Mutational analysis of a nanobody against a Sphingobacterium PqqD family protein

The nanobody covered a largely acidic surface of its target, a PqqD family protein from Sphingobacterium. Helices and adjoining loops formed most of the site, with aromatic and aliphatic side chains set among the glutamates and aspartates. All structures were computer models, and all effects on binding were predicted from them rather than measured.

Target sequence: MRLRKDLEVRQVGEDYVIIEPDQGMMDFSKVYTLNETAAWLWNSLKNTDFTVDDVVKLLMEEYELSDNDHKTVEADAENLIAIFKKNNLLAED

Starting nanobody: QVQLVESGGGPVEAGGSLRLSCAASGRTSRFFAMAWFRQAPGKEREFLSVLFFDIGVTSIADSVKGRFTMSRDPAKITVYLQMNGLKPEDTAVYYCAASRSRRRRDSKTGEGYDDWGQGTQVTVSS

The predicted pose of the binder on its target:
């Protein structure tokens, strides 16, 4: 799967947001707020073809987690991807 | 300025239970992680557990796995340590610690945390 190339993460104060473009302008009715980890993942996965396992590996390494945490991290990664799909943040096909 | 305040410590008989709380006060927008440590007399500070707020993952030290559980209040910046089956060797000062950003990855050492509470005493009698 891939992230949409027409979207960018913007930092607004301490928050990270993605704002849907509309005819070269920002559509503030379509704002998606990301936490610090989700923003970091977006930038790490941008321009890549990735799987759920790739997200799990990034999280496990970044947070220094052990194999005991793998199932919890996998569930979190799947939930994040589901949120990306629901909000149309993934590239089609 | 952030202040962490632990509570819920005290004397308890072996086999008993305690629930420690750590509340954050002051003006902060968020924490990246909060953790529990303990230090017994004459010993080094020991990592017990950490919660990462962004991903909701809780990791717990093998030495207390199955007896201790970390959780949070979903409505506020408060974390808990539920301690069951307490033993005299659990006697220690218990500390809460917090990290404000992802920049430090040493979640199981004291060097990974920006803010510390004053500690709460747990004394387990036989």
């Amino acid at each position: 799967m891939r992230l949409r190339k027409d979207l960018e993460v913007r930092q607004v104060g301490e928050d990270y947001v993605i704002i849907e473009p509309d005819q070269g302008m920002m559509d503030f009715s379509k704002v998606y707020t990301l936490n610090e980890t989700a923003a970091w993942l977006w930038n790490s996965l941008k321009n890549t073809d990735f799987t759920v396992d790739d997200v799990v590996k990034l999280l496990m390494e970044e947070y220094e987690l052990s194999d005991n945490d793998h199932k919890t991290v996998e569930a979190d990664a799947e939930n994040l991807i589901a949120i990306f799909k629901k909000n149309n943040l993934l590239a089609e096909d | 300025q952030v202040q962490l305040v632990e509570s819920g410590g005290g004397p308890v008989e072996a086999g008993g239970s305690l629930r420690l709380s750590c509340a954050a006060s002051g003006r902060t927008s968020r924490f990246f992680a909060m953790a529990w440590f303990r230090q017994a007399p004459g010993k080094e500070r020991e990592f017990l557990s950490v919660l990462f707020f962004d991903i909701g993952v809780t990791s717990i030290a093998d030495s207390v796995k199955g007896r201790f559980t970390m959780s949070r209040d979903p409505a506020k910046i408060t974390v808990y340590l539920q301690m069951n089956g307490l033993k005299p060797e659990d006697t220690a000062v218990y500390y809460c610690a917090a990290s404000r950003s992802r920049r430090r990855r040493d979640s199981k050492t004291g060097e990974g945390y920006d803010d510390w509470g004053q500690g709460t005493q747990v004394t387990v009698s036989s």

Residues were numbered sequentially along each chain, without an antibody scheme. Each step mutated the template, the best design so far, which was replaced only when a variant ranked better.

1. F52V in CDR2 and S101N in CDR3 together ranked far worse than the starting template. Phe52 had rested against the target's Tyr63 and Leu65, whereas Ser101 only grazed its Glu36. The variant could not be placed reliably, plausibly because valine was too short to cover that hydrophobic patch.

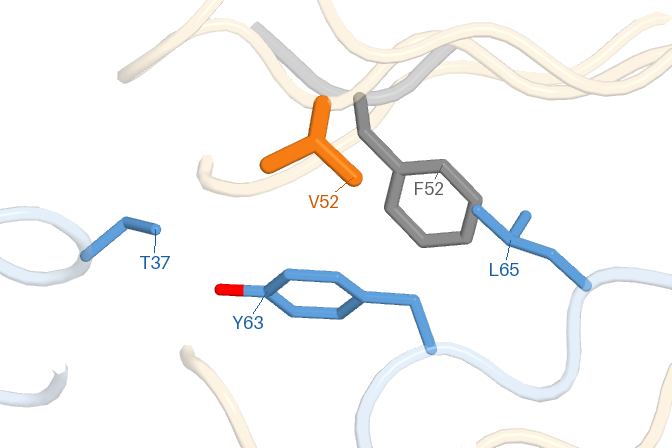
F52V beside target Thr37, Tyr63 and Leu65, with the old side chain in gray, the new one in orange and target residues in blue. Each close-up shows one of several predicted models, with close polar atoms joined by dashes; the discussion ignores those that don't recur across predictions.

2. R30Y in CDR1, paired with F52I, gave a large predicted loss. Arg30 had lightly touched target Glu14, Asp15, Asn35 and Glu36. No dependable complex emerged, and either removing a positive charge near these acids or losing the ring against target Tyr63 could have been responsible.

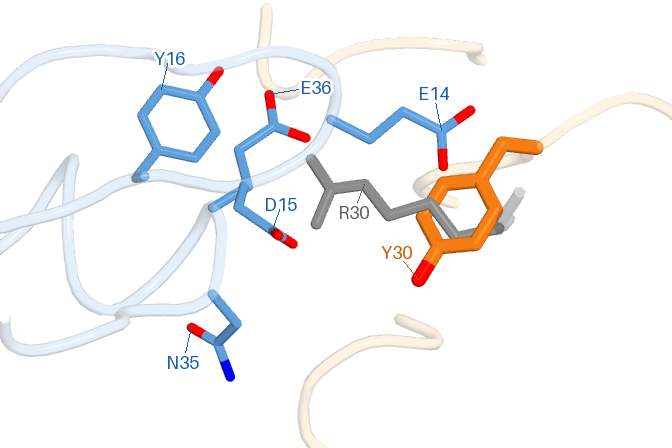
R30Y near target Glu14, Asp15, Asn35 and Glu36.

3. The calculation disfavored F32M in CDR1 with R102Y in CDR3. Phe32 had contacted target Tyr63, while Arg102 lay along target Glu36 and Trp40 and formed a salt bridge to Glu62. Tyrosine could not supply that charge, although the variant's own contacts remained uncertain.

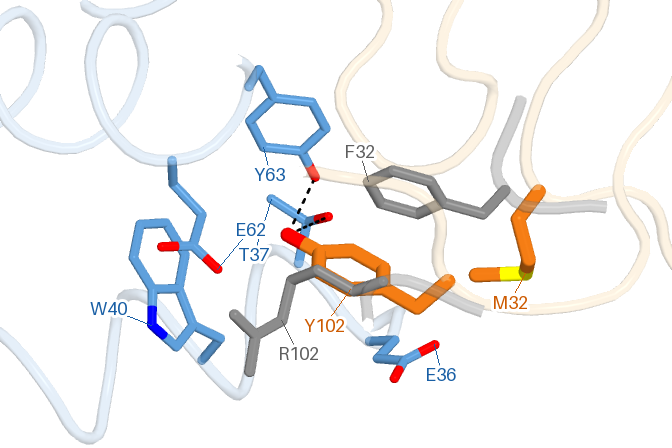
R102Y and F32M with target Glu36, Trp40, Glu62 and Tyr63.

4. D54E and I55V in CDR2, with R102K, were predicted to weaken binding. Asp54 had hydrogen-bonded to the target's Asn35–Thr37 segment, and Ile55 had leaned on its Thr37 and Tyr63. Although each mutation preserved chemical class, no convincing binding mode remained, suggesting that side-chain shape also mattered.

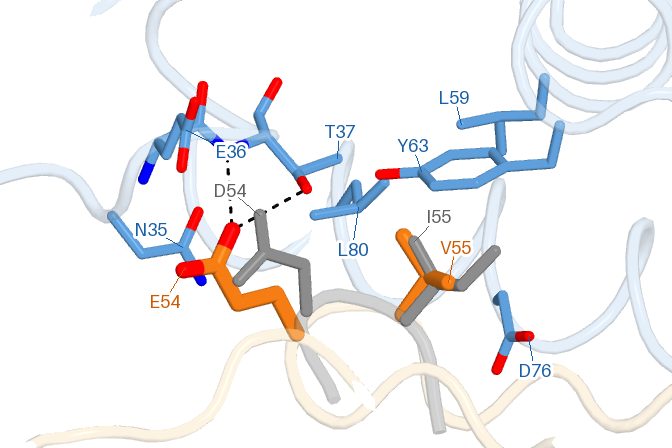
D54E and I55V with target Asn35, Glu36, Thr37 and Tyr63.

5. V57I in CDR2, with S107P and K108S in CDR3, ranked worse. Val57 had sat against target Leu65, and the other two residues had skimmed target Glu64. Without a reliable structure, added bulk, backbone restriction and lost charge could not be separated as causes.

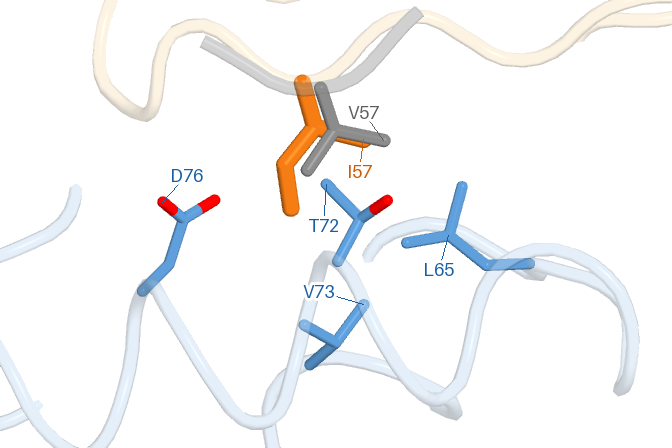
V57I among target Leu65, Thr72, Val73 and Asp76.

6. D106R and S107F in CDR3 produced a predicted gain and entered the template. Asp106 had held a negative charge close to target Glu64, whereas Arg106 and Phe107 both hydrogen-bonded to that glutamate through their backbones. Relief of repulsion and the new bonds offered a likely explanation.

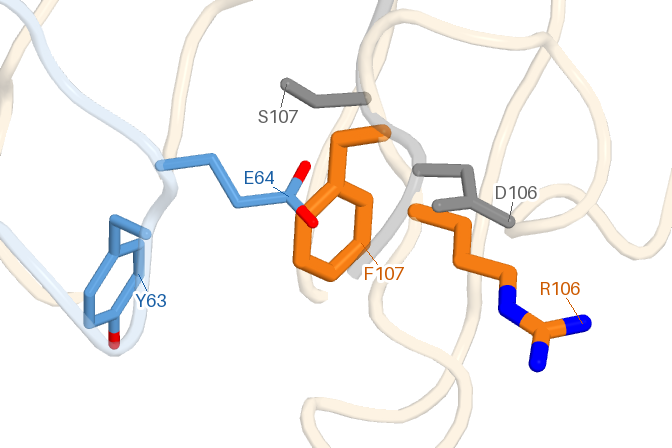
S107F and D106R beside target Tyr63 and Glu64.

7. F52A alone was predicted to be very harmful. Alanine removed the ring that had lain against target Tyr63, and the nanobody no longer had a well-defined placement. This implied that losing Phe52 could also have accounted for the first two steps.

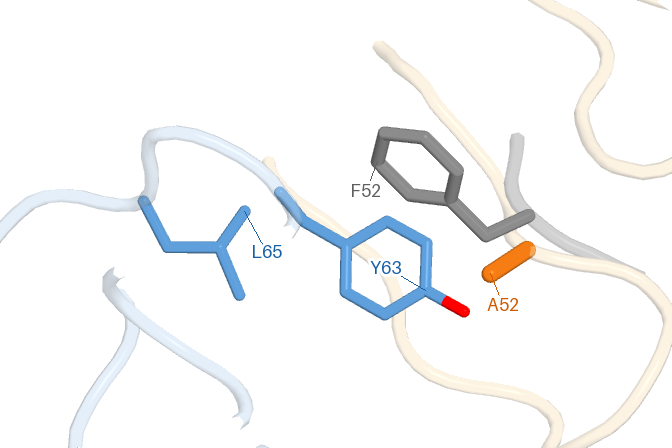
F52A facing target Tyr63 and Leu65.

8. R105P, R106G and F107P in CDR3 were predicted to be harmless but brought no gain, so the template stayed. Pro105 lost the arginine's salt bridge to target Glu62, and the backbone bonds to target Glu64 disappeared. Pro107 instead nestled against target Tyr63 and Glu64, perhaps compensating.

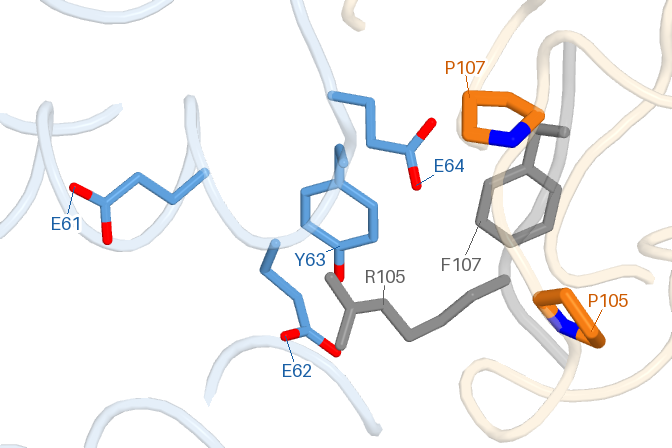
F107P and R105P along target Glu62, Tyr63 and Glu64.

9. I55G with R102Y was strongly disfavored by the calculation. Glycine deleted a side chain that had touched target Thr37, Tyr63 and Asp76, while tyrosine removed the charge paired with target Glu62. Either loss might explain why no credible complex was obtained.

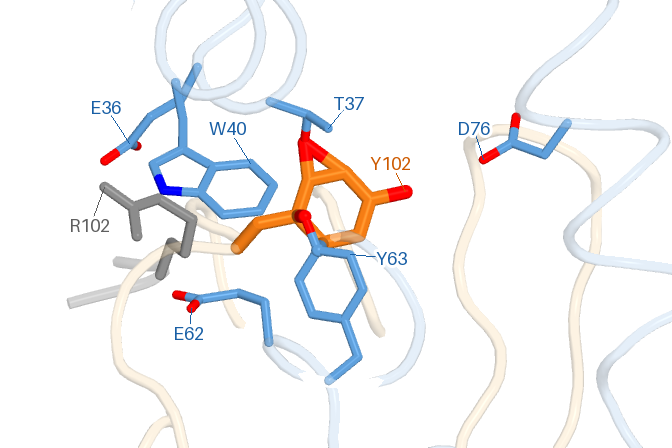
R102Y near target Glu36, Trp40 and Glu62.

10. I55P by itself ranked far worse. The isoleucine's fit against target Thr37, Tyr63 and Asp76 gave way to an unresolved interface. Proline, which lacks an amide hydrogen and restricts the backbone, may have distorted CDR2 as well as shortening its reach.

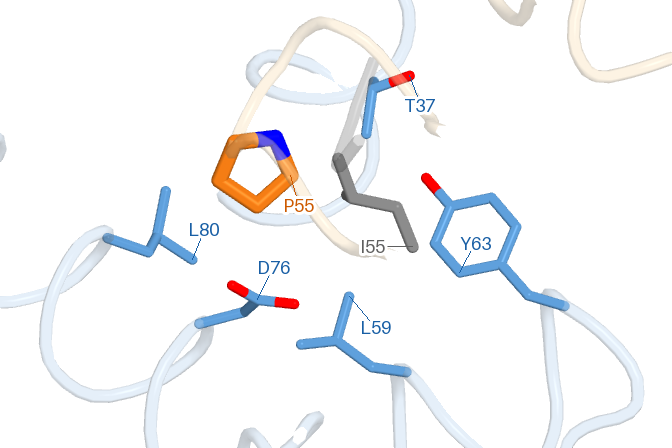
I55P with target Thr37, Tyr63 and Asp76.

11. A large predicted loss followed D54P with R103N. In CDR3, Arg103 had only brushed target Tyr16 and Glu36, but Asp54 had hydrogen-bonded to the backbone of target Glu36 and Thr37 and to the Thr37 hydroxyl. Proline's inability to replace those bonds was the likelier cause, though the variant's position was uncertain.

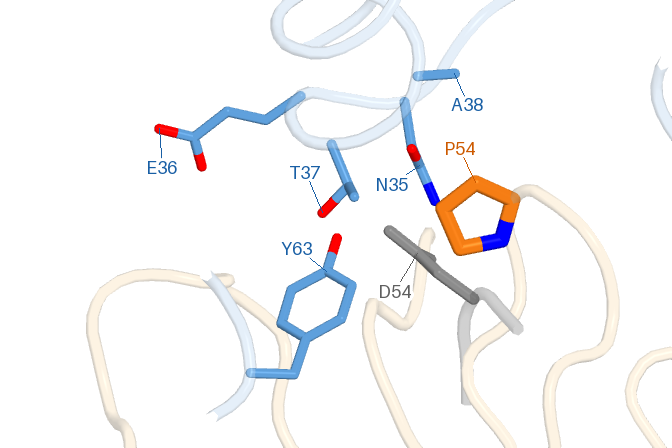
D54P beside target Asn35, Glu36 and Thr37.

12. G56S in CDR2 was predicted to strengthen binding and was carried forward. Glycine had made no persistent contact, whereas serine hydrogen-bonded to target Asp76 through both backbone and hydroxyl, donors well suited to a carboxylate. Nearby, the binder's Val57 gained contact with target Asp69, and its Ile55 lost contact with target Thr37.

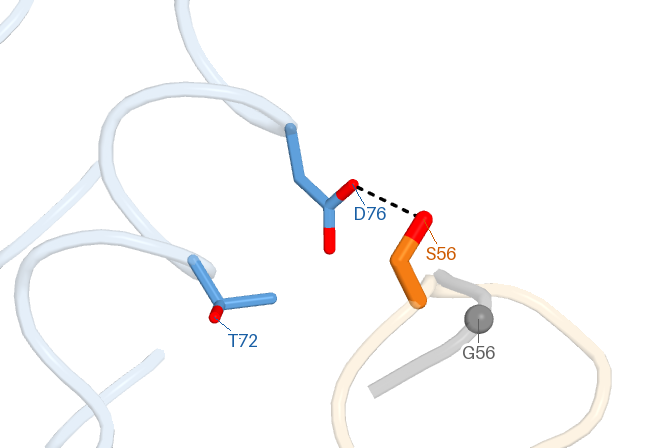
G56S next to target Thr72 and Asp76.

13. F32L with R102Y ranked worse than the new template. Leu32 still met target Tyr63, and Tyr102 lay against target Glu36, Trp40 and Glu62, but the salt bridge was gone. The binder's Ser59 also lost its hydrogen bond to target Asp69. Packing alone apparently did not replace the charge pair, although the leucine may have contributed.

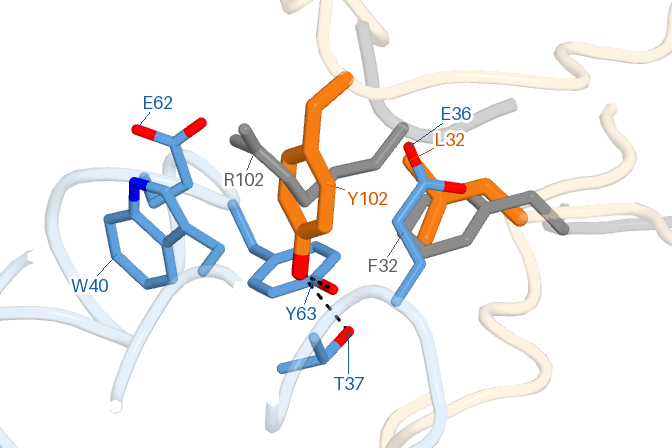
R102Y and F32L with target Glu36, Trp40, Glu62 and Tyr63.

14. F52L, I55V and S59A, all in CDR2, were predicted to be harmful. Leu52 retained contact with target Tyr63, Val55 touched target Thr37 instead of Tyr63, and Ala59 lacked the hydroxyl that had bonded to target Asp69. Thinner coverage of the tyrosine was one possible cause.

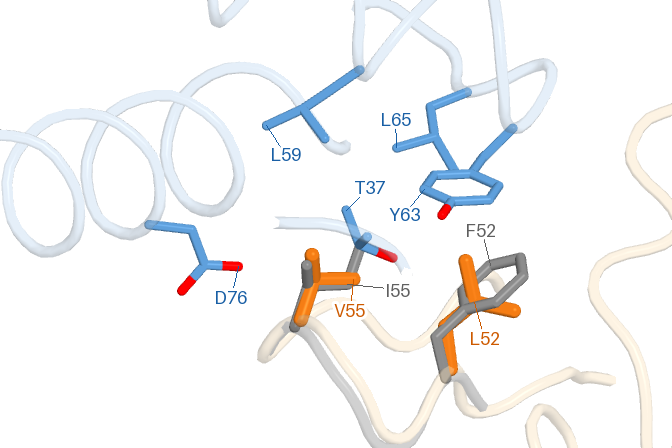
I55V and F52L around target Thr37, Tyr63 and Leu65.

15. The calculation strongly disfavored F52T, V57F and K108N. Val57 had fitted among target Leu65, Asp69, Thr72 and Val73, and Lys108 had bonded to the backbone of target Glu64. No trustworthy arrangement was found. Phe57 may have crowded its site, but losing the Phe52 ring might have sufficed.

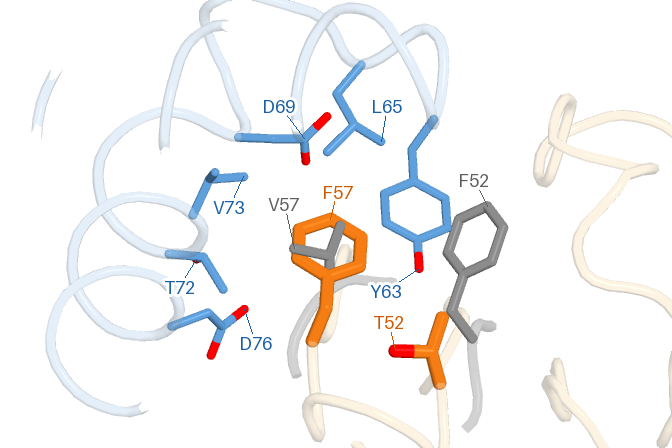
V57F and F52T with target Tyr63, Leu65, Asp69, Thr72 and Val73.

16. R30G, D54G and R103G were predicted to weaken binding greatly. Gly30 lost a salt bridge to target Asp15 and a bond to the target's Glu14 backbone, while Gly54 lost the hydrogen bonds to target Asn35–Thr37. The binder's Ser59 also released target Asp69. Arg103 had lacked stable contacts, so the other mutations probably mattered more.

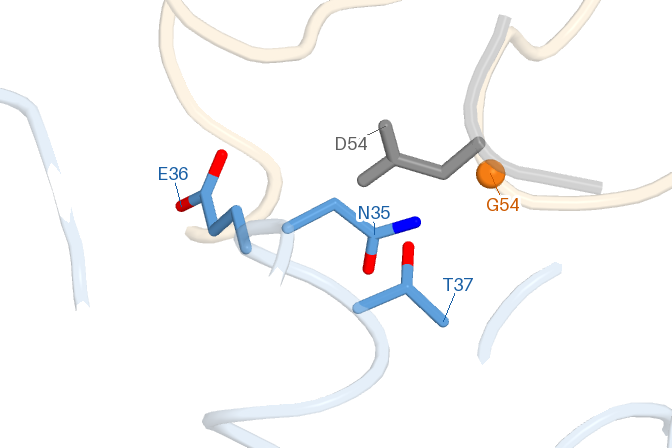
D54G beside target Asn35, Glu36 and Thr37.

17. D54E with V57T ranked better and became the template. Glu54 kept the side-chain bonds to target Glu36 and Thr37, though not the backbone bond to Asn35. Thr57, similar to valine in shape, stayed against target Leu65, Asp69 and Val73 while adding hydrogen bonds to Thr72, Val73 and Asp76. These plausibly outweighed the lost bond between binder Ser59 and target Asp69, but neither mutation was tested alone.

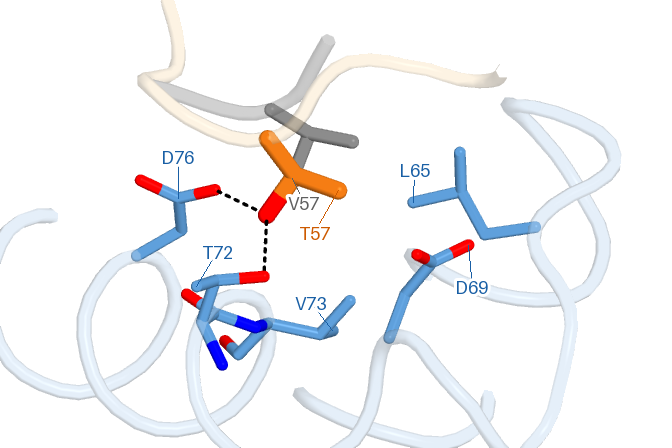
V57T among target Leu65, Asp69, Thr72, Val73 and Asp76.

18. K108R, G110P and E111G in CDR3 were predicted to be helpful and were retained. Arg108 engaged target Glu64 and its backbone as lysine had, and binder positions 110 and 111 made no lasting contact before or after. Apart from binder Phe32 newly meeting target Glu36, the contacts did not explain the gain.

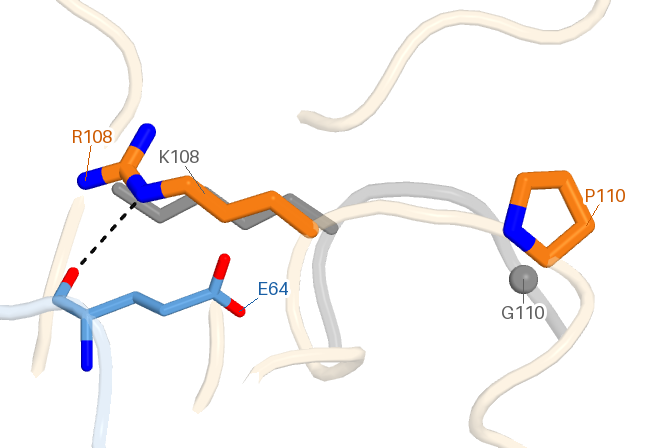
K108R and G110P with target Glu64.

The best design ranked far better than the start and carried D54E, G56S, V57T, D106R, S107F, K108R, G110P and E111G.

Final nanobody: QVQLVESGGGPVEAGGSLRLSCAASGRTSRFFAMAWFRQAPGKEREFLSVLFFEISTTSIADSVKGRFTMSRDPAKITVYLQMNGLKPEDTAVYYCAASRSRRRRRFRTPGGYDDWGQGTQVTVSS

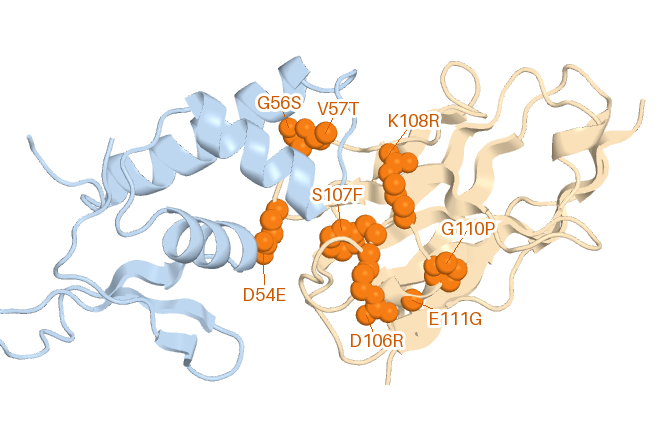
The final complex, with the target in pale blue, the nanobody in pale orange and side chains differing from the start as orange spheres.

Overall, the predictions favored hydrophobic cover for the target's Tyr63, surrounded by polar groups matched to the acidic surface. The binder's Phe32, Phe52 and Ile55 supplied that cover, with the clearest support for an aromatic ring at position 52. CDR2 was best served by a carboxylate at 54, accepting hydrogen bonds from target Glu36 and Thr37, and by small hydroxyl-bearing residues at 56 and 57, facing target Asp76. In CDR3, the preferred designs kept Arg102 across target Trp40 and Glu62, with a basic residue at 108 beside target Glu64. Smaller residues at binder position 52 and proline at 55 were disfavored, as were combinations that replaced Arg102 or put proline or glycine at 54. An acid at 106 also appeared best avoided, although positions 105–107 otherwise tolerated considerable change.